Mutation trials on a nanobody designed against a SnoaL-like domain-containing protein

The target is a SnoaL-like domain-containing protein from Actinomycetes.

Target sequence: MDFTAAVNLHLTTIGKRDLDGYLSTVHDEVSLIMPNGKLLSGREEVAAFHRGWFDDPDWSWELDLQRSTTAGDTGVAIFAVDYHDLDGNGQPYELSYLLTLVFVRNGDTWLLLHDQNTPR

Starting nanobody, numbered sequentially along the chain: QVQLVESGGGLVQAGGSLRLSCAASGSRFSLYNFGWYRQAPGKQRELVAAIDVVDDTEYGDFVKGRFTISRGNAKNTVYLQMNSLSVEDTAVYYCAAGRFFRPIGVFDYWGQGTQVTVSS

The predicted pose of the binder on its target:
């Protein structure tokens, strides 16, 4: 599986809210930084957050690829994200951010090592 | 619509203990950060404790290990266990919530508060 296919699989599992599929694309040593600066460390914390997020049917997102590159066993994909959701009063809100995904080659596939969410 | 209802306040003698509860309704509970704030008459609100979406906690300096915040996701409830209470802990205690992307300590939803009175 090449880098582009691994990125697409990863994003497809999020769109399907498929937690097991999502975690199959994630490295054991993953880190994730949330838009508020909170660092999630390791597969367990990342899984716990995504379990709750995937149980929420109200959000959606649009992704626009900004950059995709590989260097040796490292791949980086950057998307512009428009995120849509409902707040605690049931009112629509949006977030705009850059999603940076860093993958490392692992045998015949690529696994997510870092997920960075940068508000814009 | 997120609603927060505190309970468990009351009159207690110095050195005593209380457990406050905050029932959260109308929310995807696991996607929120929570906190307890307090306000004594003529004083500003001050952070007592906060808990984030991965159960990392913060405490106000005055707590000095006497209080513990926790949450029960199955019961949609946030707790504050308060031990070794002194008269300086007399205040109205407020439960607060902010969606996962908010900075820790930034809350959009507030309860009505519960009175804690510590007698000497």
């Amino acid at each position: 599986m090449d880098f582009t296919a691994a990125v697409n699989l990863h994003l497809t599992t999020i769109g399907k809210r498929d937690l097991d599929g999502y975690l199959s694309t994630v490295h054991d040593e993953v880190s994730l930084i949330m838009p508020n600066g909170k660092l999630l460390s390791g597969r367990e914390e990342v899984a716990a957050f995504h379990r709750g997020w995937f149980d929420d049917p109200d959000w959606s997102w649009e992704l626009d690829l900004q950059r995709s590159t590989t260097a040796g066993d490292t791949g980086v994909a950057i998307f512009a994200v428009d995120y849509h959701d409902l707040d605690g009063n049931g009112q629509p809100y949006e977030l705009s951010y850059l999603l940076t995904l860093v993958f490392v080659r692992n045998g015949d596939t690529w696994l997510l090592l870092h997920d960075q969410n940068t508000p814009r | 619509q997120v609603q927060l209802v505190e309970s468990g306040g009351g009159l207690v003698q110095a050195g005593g203990s209380l457990r406050l509860s905050c029932a959260a309704s109308g929310s995807r509970f696991s996607l929120y950060n929570f906190g307890w704030y307090r306000q004594a008459p003529g004083k500003q609100r001050e952070l007592v404790a906060a808990i984030d979406v991965v159960d990392d906690t913060e405490y106000g300096d005055f707590v000095k290990g006497r209080f513990t915040i926790s949450r029960g996701n199955a019961k949609n409830t946030v707790y504050l266990q308060m031990n070794s209470l002194s008269v300086e802990d007399t205040a109205v205690y407020y439960c607060a919530a902010g969606r996962f992307f908010r900075p820790i300590g930034v809350f959009d939803y507030w309860g009505q508060g519960t009175q804690v009175t510590v007698s000497s």

Every structure described here, and every gain, loss or lack of change in stability, is computed rather than measured.

Trial 1 mutates binder Arg28 to Lys in CDR1. The arginine lies against Asp56 and Pro57 in a target loop and forms salt bridges with target Asp56 and Asp58. The mutation is predicted to stabilize the complex and is carried forward. Lys28 keeps these bridges and rests against the aspartates themselves, while binder Arg99 no longer leans on target Tyr93. The shorter side chain may fit this acidic loop better while still supplying a positive charge.

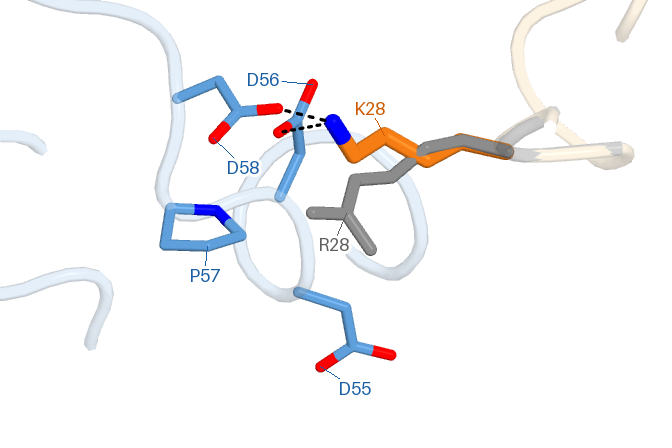
Binder Arg28 to Lys, with the old side chain in gray, the new one in orange, and target Asp55, Asp56, Pro57 and Asp58 in blue. Throughout, dashed lines are the polar contacts of just the one model drawn; the description keeps to bonds found in a majority of the models.

Trial 2 combines binder Asp52 to Ser in CDR2 with Tyr109 to Phe in CDR3. Asp52 forms a salt bridge with target Lys38, and Tyr109 lies against target Gly88 and hydrogen bonds to its backbone. Relative to the best design so far, the pair is predicted to destabilize the complex strongly, and it is discarded. Ser52 makes no lasting contact, and Phe109 touches target Asp87, Gly88 and Asn89 without the hydrogen bond. Binder Val54 also loses contact with target Glu45. Either missing polar interaction could be responsible.

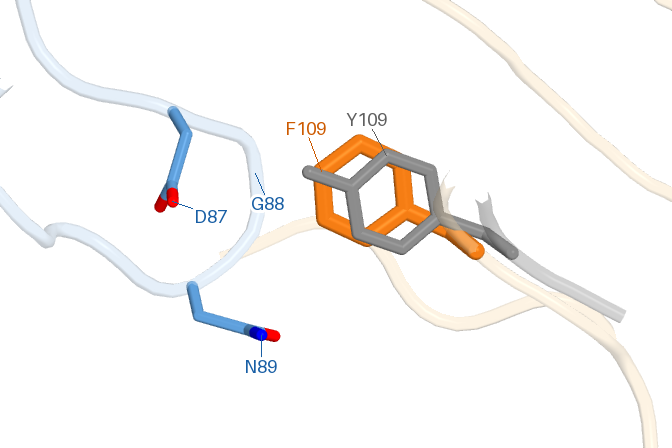
Binder Tyr109 to Phe, beside target Asp87, Gly88 and Asn89.

Trial 3 makes binder Asp52 to Ser alone, again replacing a salt-bridge partner of target Lys38. Strong destabilization is predicted, and Asp52 stays. The serine only grazes Lys38, and a new hydrogen bond from binder Lys28 to the backbone of target Leu86 does not compensate. Loss of the charge pair is the likely cause. It could also account for trial 2, which leaves the effect of Phe109 unresolved.

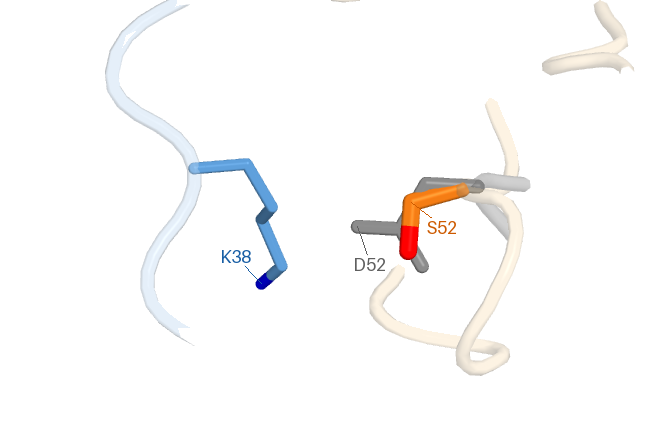
Binder Asp52 to Ser, beside target Lys38.

Trial 4 changes binder Leu31 to Ile in CDR1. The leucine contacts target Phe49, Gly52 and Trp53, all helical, and target Asp56 in the following loop. Predicted stability is essentially unchanged, so Leu31 is retained. Ile31 keeps the helix contacts but not the aspartate, and the contacts of binder Arg99 and Phe100 rearrange. This largely nonpolar patch appears to accept either branched hydrophobic side chain.

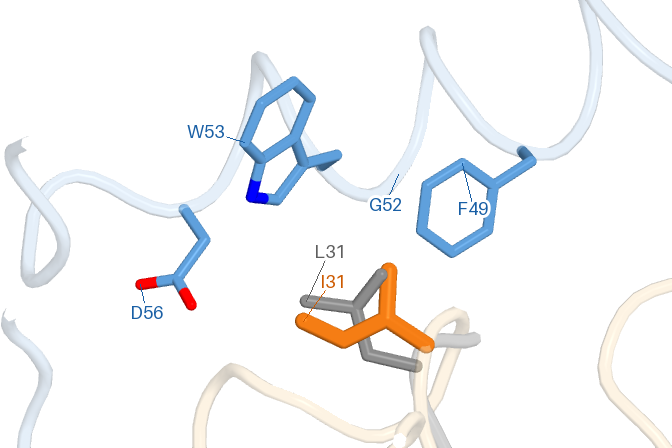
Binder Leu31 to Ile, with target Phe49, Gly52, Trp53 and Asp56.

Trial 5 pairs binder Lys28 to Ala with Pro103 to Ser in CDR3. Lys28 bridges to target Asp56 and Asp58, whereas Pro103 only brushes target Asn36. Together the mutations are predicted to destabilize the complex, and neither is kept. Ala28 has just a faint contact with target Asp56, and Ser103 is as peripheral as the proline. The lost salt bridges are the more obvious explanation, although removing proline could also loosen CDR3.

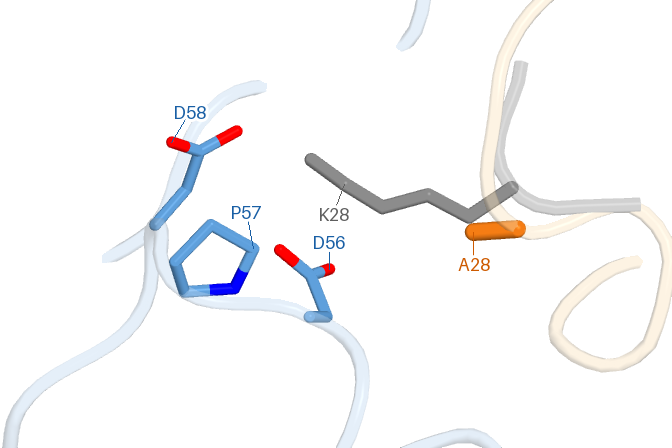
Binder Lys28 to Ala, near target Asp56, Pro57 and Asp58.

In trial 6, binder Tyr109 to Asp replaces the side chain that both contacts and hydrogen bonds to target Gly88. The complex is predicted to be destabilized, so the tyrosine remains. Asp109 finds no steady partner, and binder Val2 also stops resting against Gly88. Aspartate is probably too short to reach this loop, and its charge may be unwelcome near target Asp87.

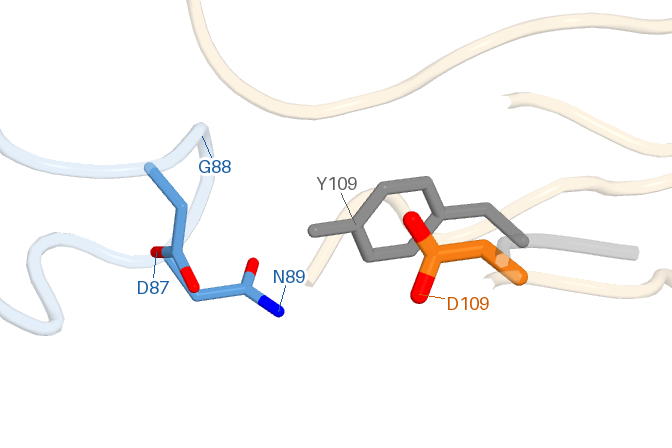
Binder Tyr109 to Asp, with target Asp87, Gly88 and Asn89.

Trial 7 mutates binder Phe100 to Ser in CDR3. The ring sits against target Met34 and Phe49, while the residue's backbone hydrogen bonds to target Asn36. This mutation is predicted to destabilize the complex and is dropped. Ser100 preserves only the backbone bond. Binder Phe101 leaves target Tyr93 and picks up Met34, Phe49 and Tyr83, suggesting that this hydrophobic surface needs a bulky side chain and that a neighbor cannot fully stand in.

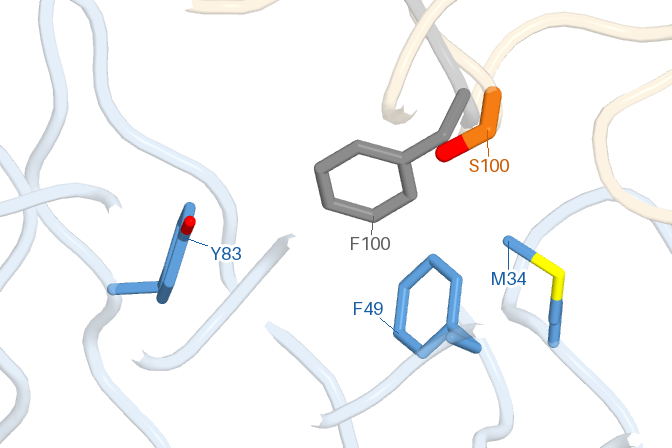
Binder Phe100 to Ser, facing target Met34, Phe49 and Tyr83.

Trial 8 changes binder Phe101 to Lys, at a CDR3 position whose ring contacts target Tyr93 and Leu95. The prediction is a large destabilization, and the lysine is not adopted. Lys101 lies along target Pro35, Tyr83 and Leu95, and binder Lys28 gains a hydrogen bond to the backbone of target Leu86. The penalty probably comes from giving up the ring contact with Tyr93 and placing an unpaired charge among mostly nonpolar groups.

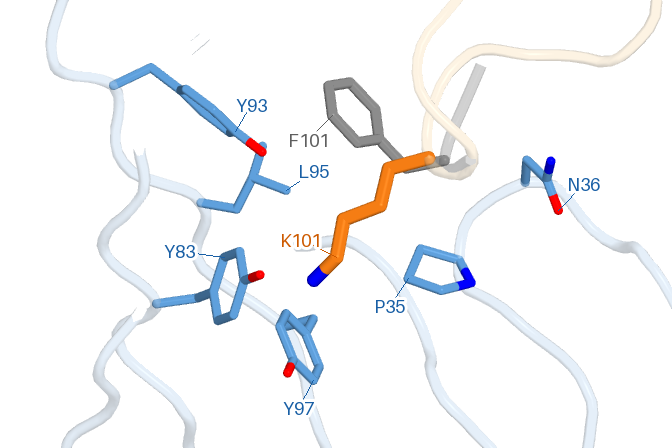
Binder Phe101 to Lys, among target Pro35, Tyr83, Tyr93 and Leu95.

Trial 9 makes binder Phe101 to His, replacing the same ring against target Tyr93 and Leu95. It is predicted to stabilize the complex strongly, and His101 joins Lys28 in the best design so far. The histidine keeps these contacts and adds a hydrogen bond to Tyr93, while binder Arg99 gains one to the backbone of target Leu86. The site seems to favor a flat ring that also carries a polar group.

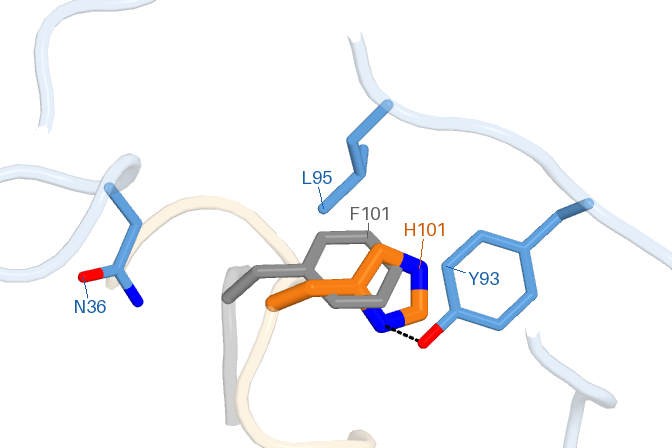
Binder Phe101 to His, with target Asn36, Tyr93 and Leu95.

In trial 10, binder Leu31 to Gly removes a side chain that now contacts target Gly52, Trp53 and Asp56. The complex is predicted to be greatly destabilized, and Leu31 is kept. Gly31 has no persistent contact. Binder Arg99 and His101 lose their hydrogen bonds to target Tyr93, and Arg99 its bond to target Leu86, although binder Lys28 and Val53 gain contacts. Leucine probably both covers the target helix and helps hold the neighboring binder loops in place.

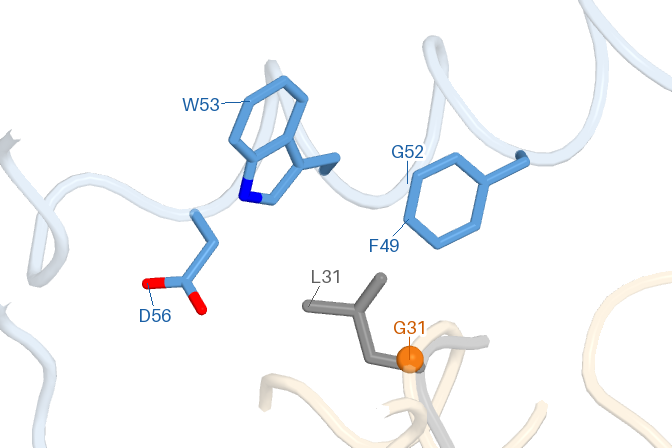
Binder Leu31 to Gly, opposite target Phe49, Gly52, Trp53 and Asp56.

Trial 11 combines binder Arg99 to Leu and Phe100 to Trp in CDR3. Arg99 forms salt bridges with target Asp56 and Asp85 and hydrogen bonds to target Tyr93 and the Leu86 backbone. Phe100 contacts target Met34 and Phe49, with a backbone bond to Asn36. The pair is predicted to stabilize the complex, and both mutations are carried forward. Trp100 keeps the phenylalanine's interactions and extends to target Pro35, Tyr83 and Leu95. Leu99 touches only target Asp87, but binder Lys28 takes over the bridge to Asp85, and binder Leu31 and Val53 gain contact with target Phe49 and Met34, respectively. Broader hydrophobic coverage may outweigh the arginine's lost bonds, though neither mutation can be credited alone.

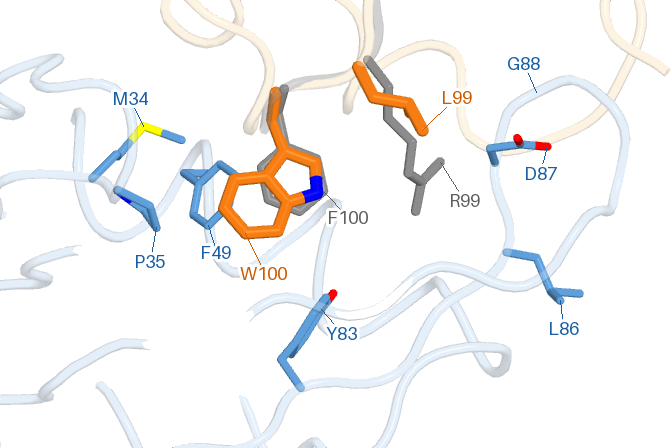
Binder Arg99 to Leu and Phe100 to Trp, with target Met34, Pro35, Phe49, Tyr83, Leu86, Asp87 and Gly88.

Trial 12 mutates binder Tyr32 to Leu in CDR1, where the tyrosine makes only glancing contact with target Gly88. The predicted effect is neutral, and the mutation is set aside. Leu32 has no consistent target contact, while binder Lys28 gains a hydrogen bond to the backbone of target Leu86. The tyrosine apparently contributes little to the interface.

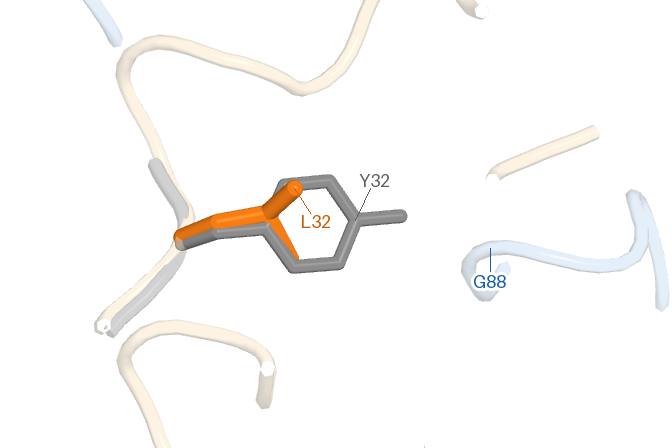
Binder Tyr32 to Leu, near target Gly88.

Trial 13 reverts binder His101 to Phe, now alongside Leu99 and Trp100. The histidine contacts target Tyr93 and Leu95 and hydrogen bonds to the former. Reversion is predicted to destabilize the complex, so His101 stays. Phe101 touches the same residues without the hydrogen bond. This agrees with trial 9 and suggests that a wholly nonpolar ring suits the site less well.

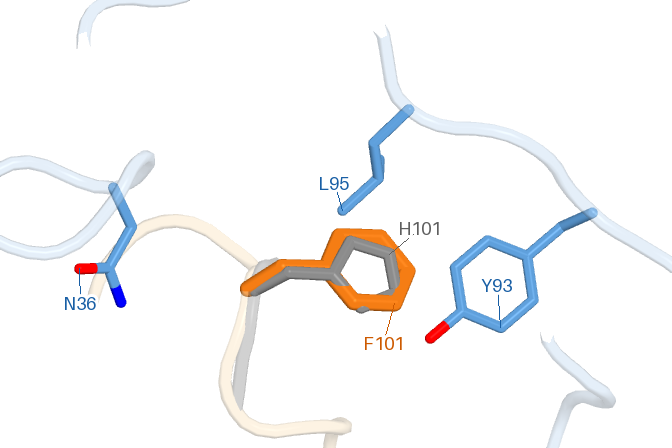
Binder His101 to Phe, with target Asn36, Tyr93 and Leu95.

Trial 14 pairs binder Val54 to Leu in CDR2 with Tyr109 to His. Val54 rests against target Leu40 and Glu45, and Tyr109 holds its contact and hydrogen bond with target Gly88. Destabilization is predicted, and both mutations are discarded. Leu54 contacts target Lys38, Leu40, Ala48 and Phe49, while His109 only skims target Asn89. Binder Val2 moves its backbone bond from Gly88 to Asn89, binder Ser27 bonds to Gly88, and binder Leu31 loses target Phe49 and Trp53. The larger leucine, the missing tyrosine or both may shift how the nanobody sits.

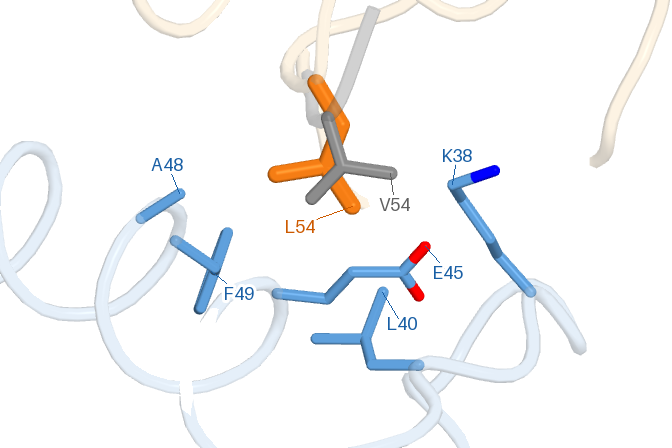
Binder Val54 to Leu, among target Lys38, Leu40, Glu45, Ala48 and Phe49.

In trial 15, binder Val53 to Ile enlarges a CDR2 side chain that touches target Met34 and Phe49. The complex is predicted to be about as stable as with the best design so far, which keeps its valine. Ile53 has the same partners, and binder Lys28 gains a hydrogen bond to the backbone of target Leu86. There seems to be room for the extra carbon but little to gain from it.

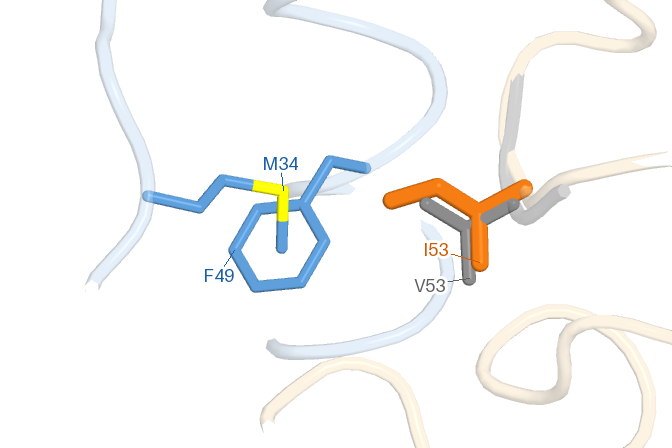
Binder Val53 to Ile, beside target Met34 and Phe49.

Trial 16 changes binder His101 to Tyr, replacing the ring that contacts target Tyr93 and Leu95 and hydrogen bonds to Tyr93. No appreciable change in stability is predicted, and His101 is retained. Tyr101 keeps the ring contacts but shows no hydrogen bond, so that bond alone cannot explain the preferences here. A ring with some polarity may be what matters, although the contacts do not reveal why tyrosine matches histidine when phenylalanine does not.

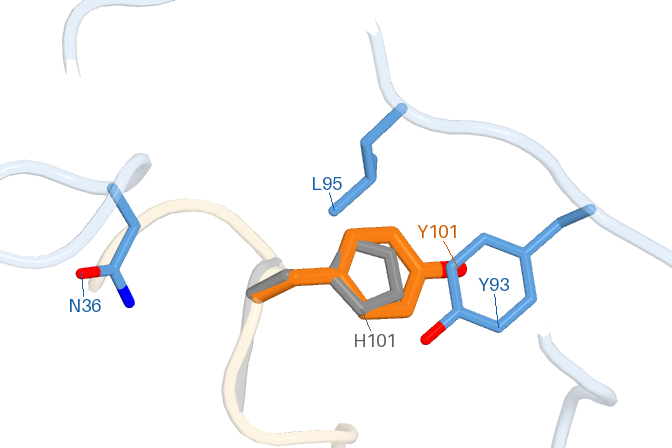
Binder His101 to Tyr, with target Asn36, Tyr93 and Leu95.

Trial 17 mutates binder Ile104 to Val in CDR3, where the isoleucine lightly brushes target Asn36 and Lys38. Predicted stability stays about the same, and the mutation is not taken up. Val104 retains only a faint contact with Asn36, consistent with a position at the margin of the interface.

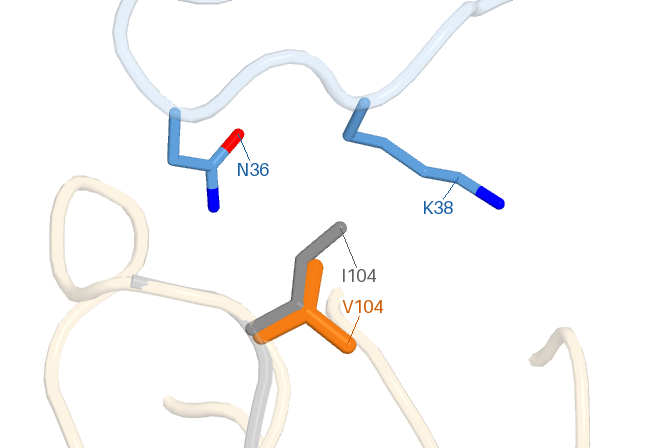
Binder Ile104 to Val, near target Asn36 and Lys38.

The best design overall comes from trial 11 and carries Arg28 to Lys, Arg99 to Leu, Phe100 to Trp and Phe101 to His. Together these mutations are predicted to stabilize the complex strongly relative to the starting nanobody, and the interface is modelled with confidence.

Final sequence: QVQLVESGGGLVQAGGSLRLSCAASGSKFSLYNFGWYRQAPGKQRELVAAIDVVDDTEYGDFVKGRFTISRGNAKNTVYLQMNSLSVEDTAVYYCAAGLWHRPIGVFDYWGQGTQVTVSS

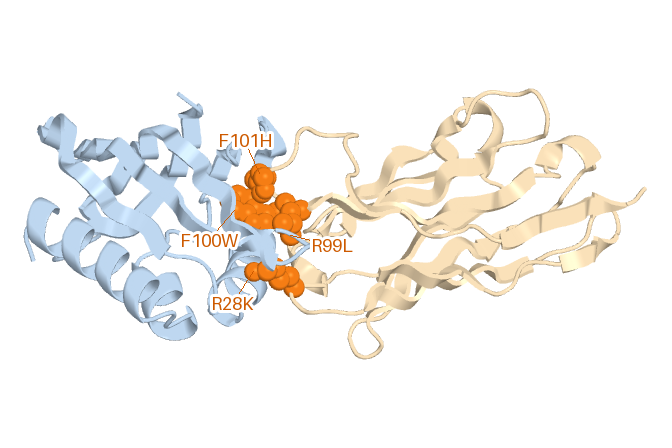
The whole final complex, with the target in pale blue, the binder in pale orange and the side chains that differ from the start as orange spheres.

Against this target, the predictions favor a hydrophobic center supported by matched charges. Binder position 100 calls for a large aromatic side chain over target Met34 and Phe49, with tryptophan, tried only alongside Leu99, reaching the most surface. Binder position 101 does best with a polar ring, histidine or tyrosine, against target Tyr93 and Leu95, and position 31 with leucine or isoleucine against the target helix. Around this center, the favored binder has Asp52 paired with target Lys38, Lys28 facing target Asp56, Asp58 and Asp85, and Tyr109 reaching the backbone of target Gly88.

The predictions argue against shrinking binder position 31 to glycine or 100 to serine, removing the charge at 52, and placing lysine at 101 or aspartate at 109. Losing the charge at binder position 28 and enlarging 54 are also suspect, though each appears only in combination with another mutation. The hydrophobic replacements tried at binder positions 32, 53 and 104 are tolerated but bring no predicted gain.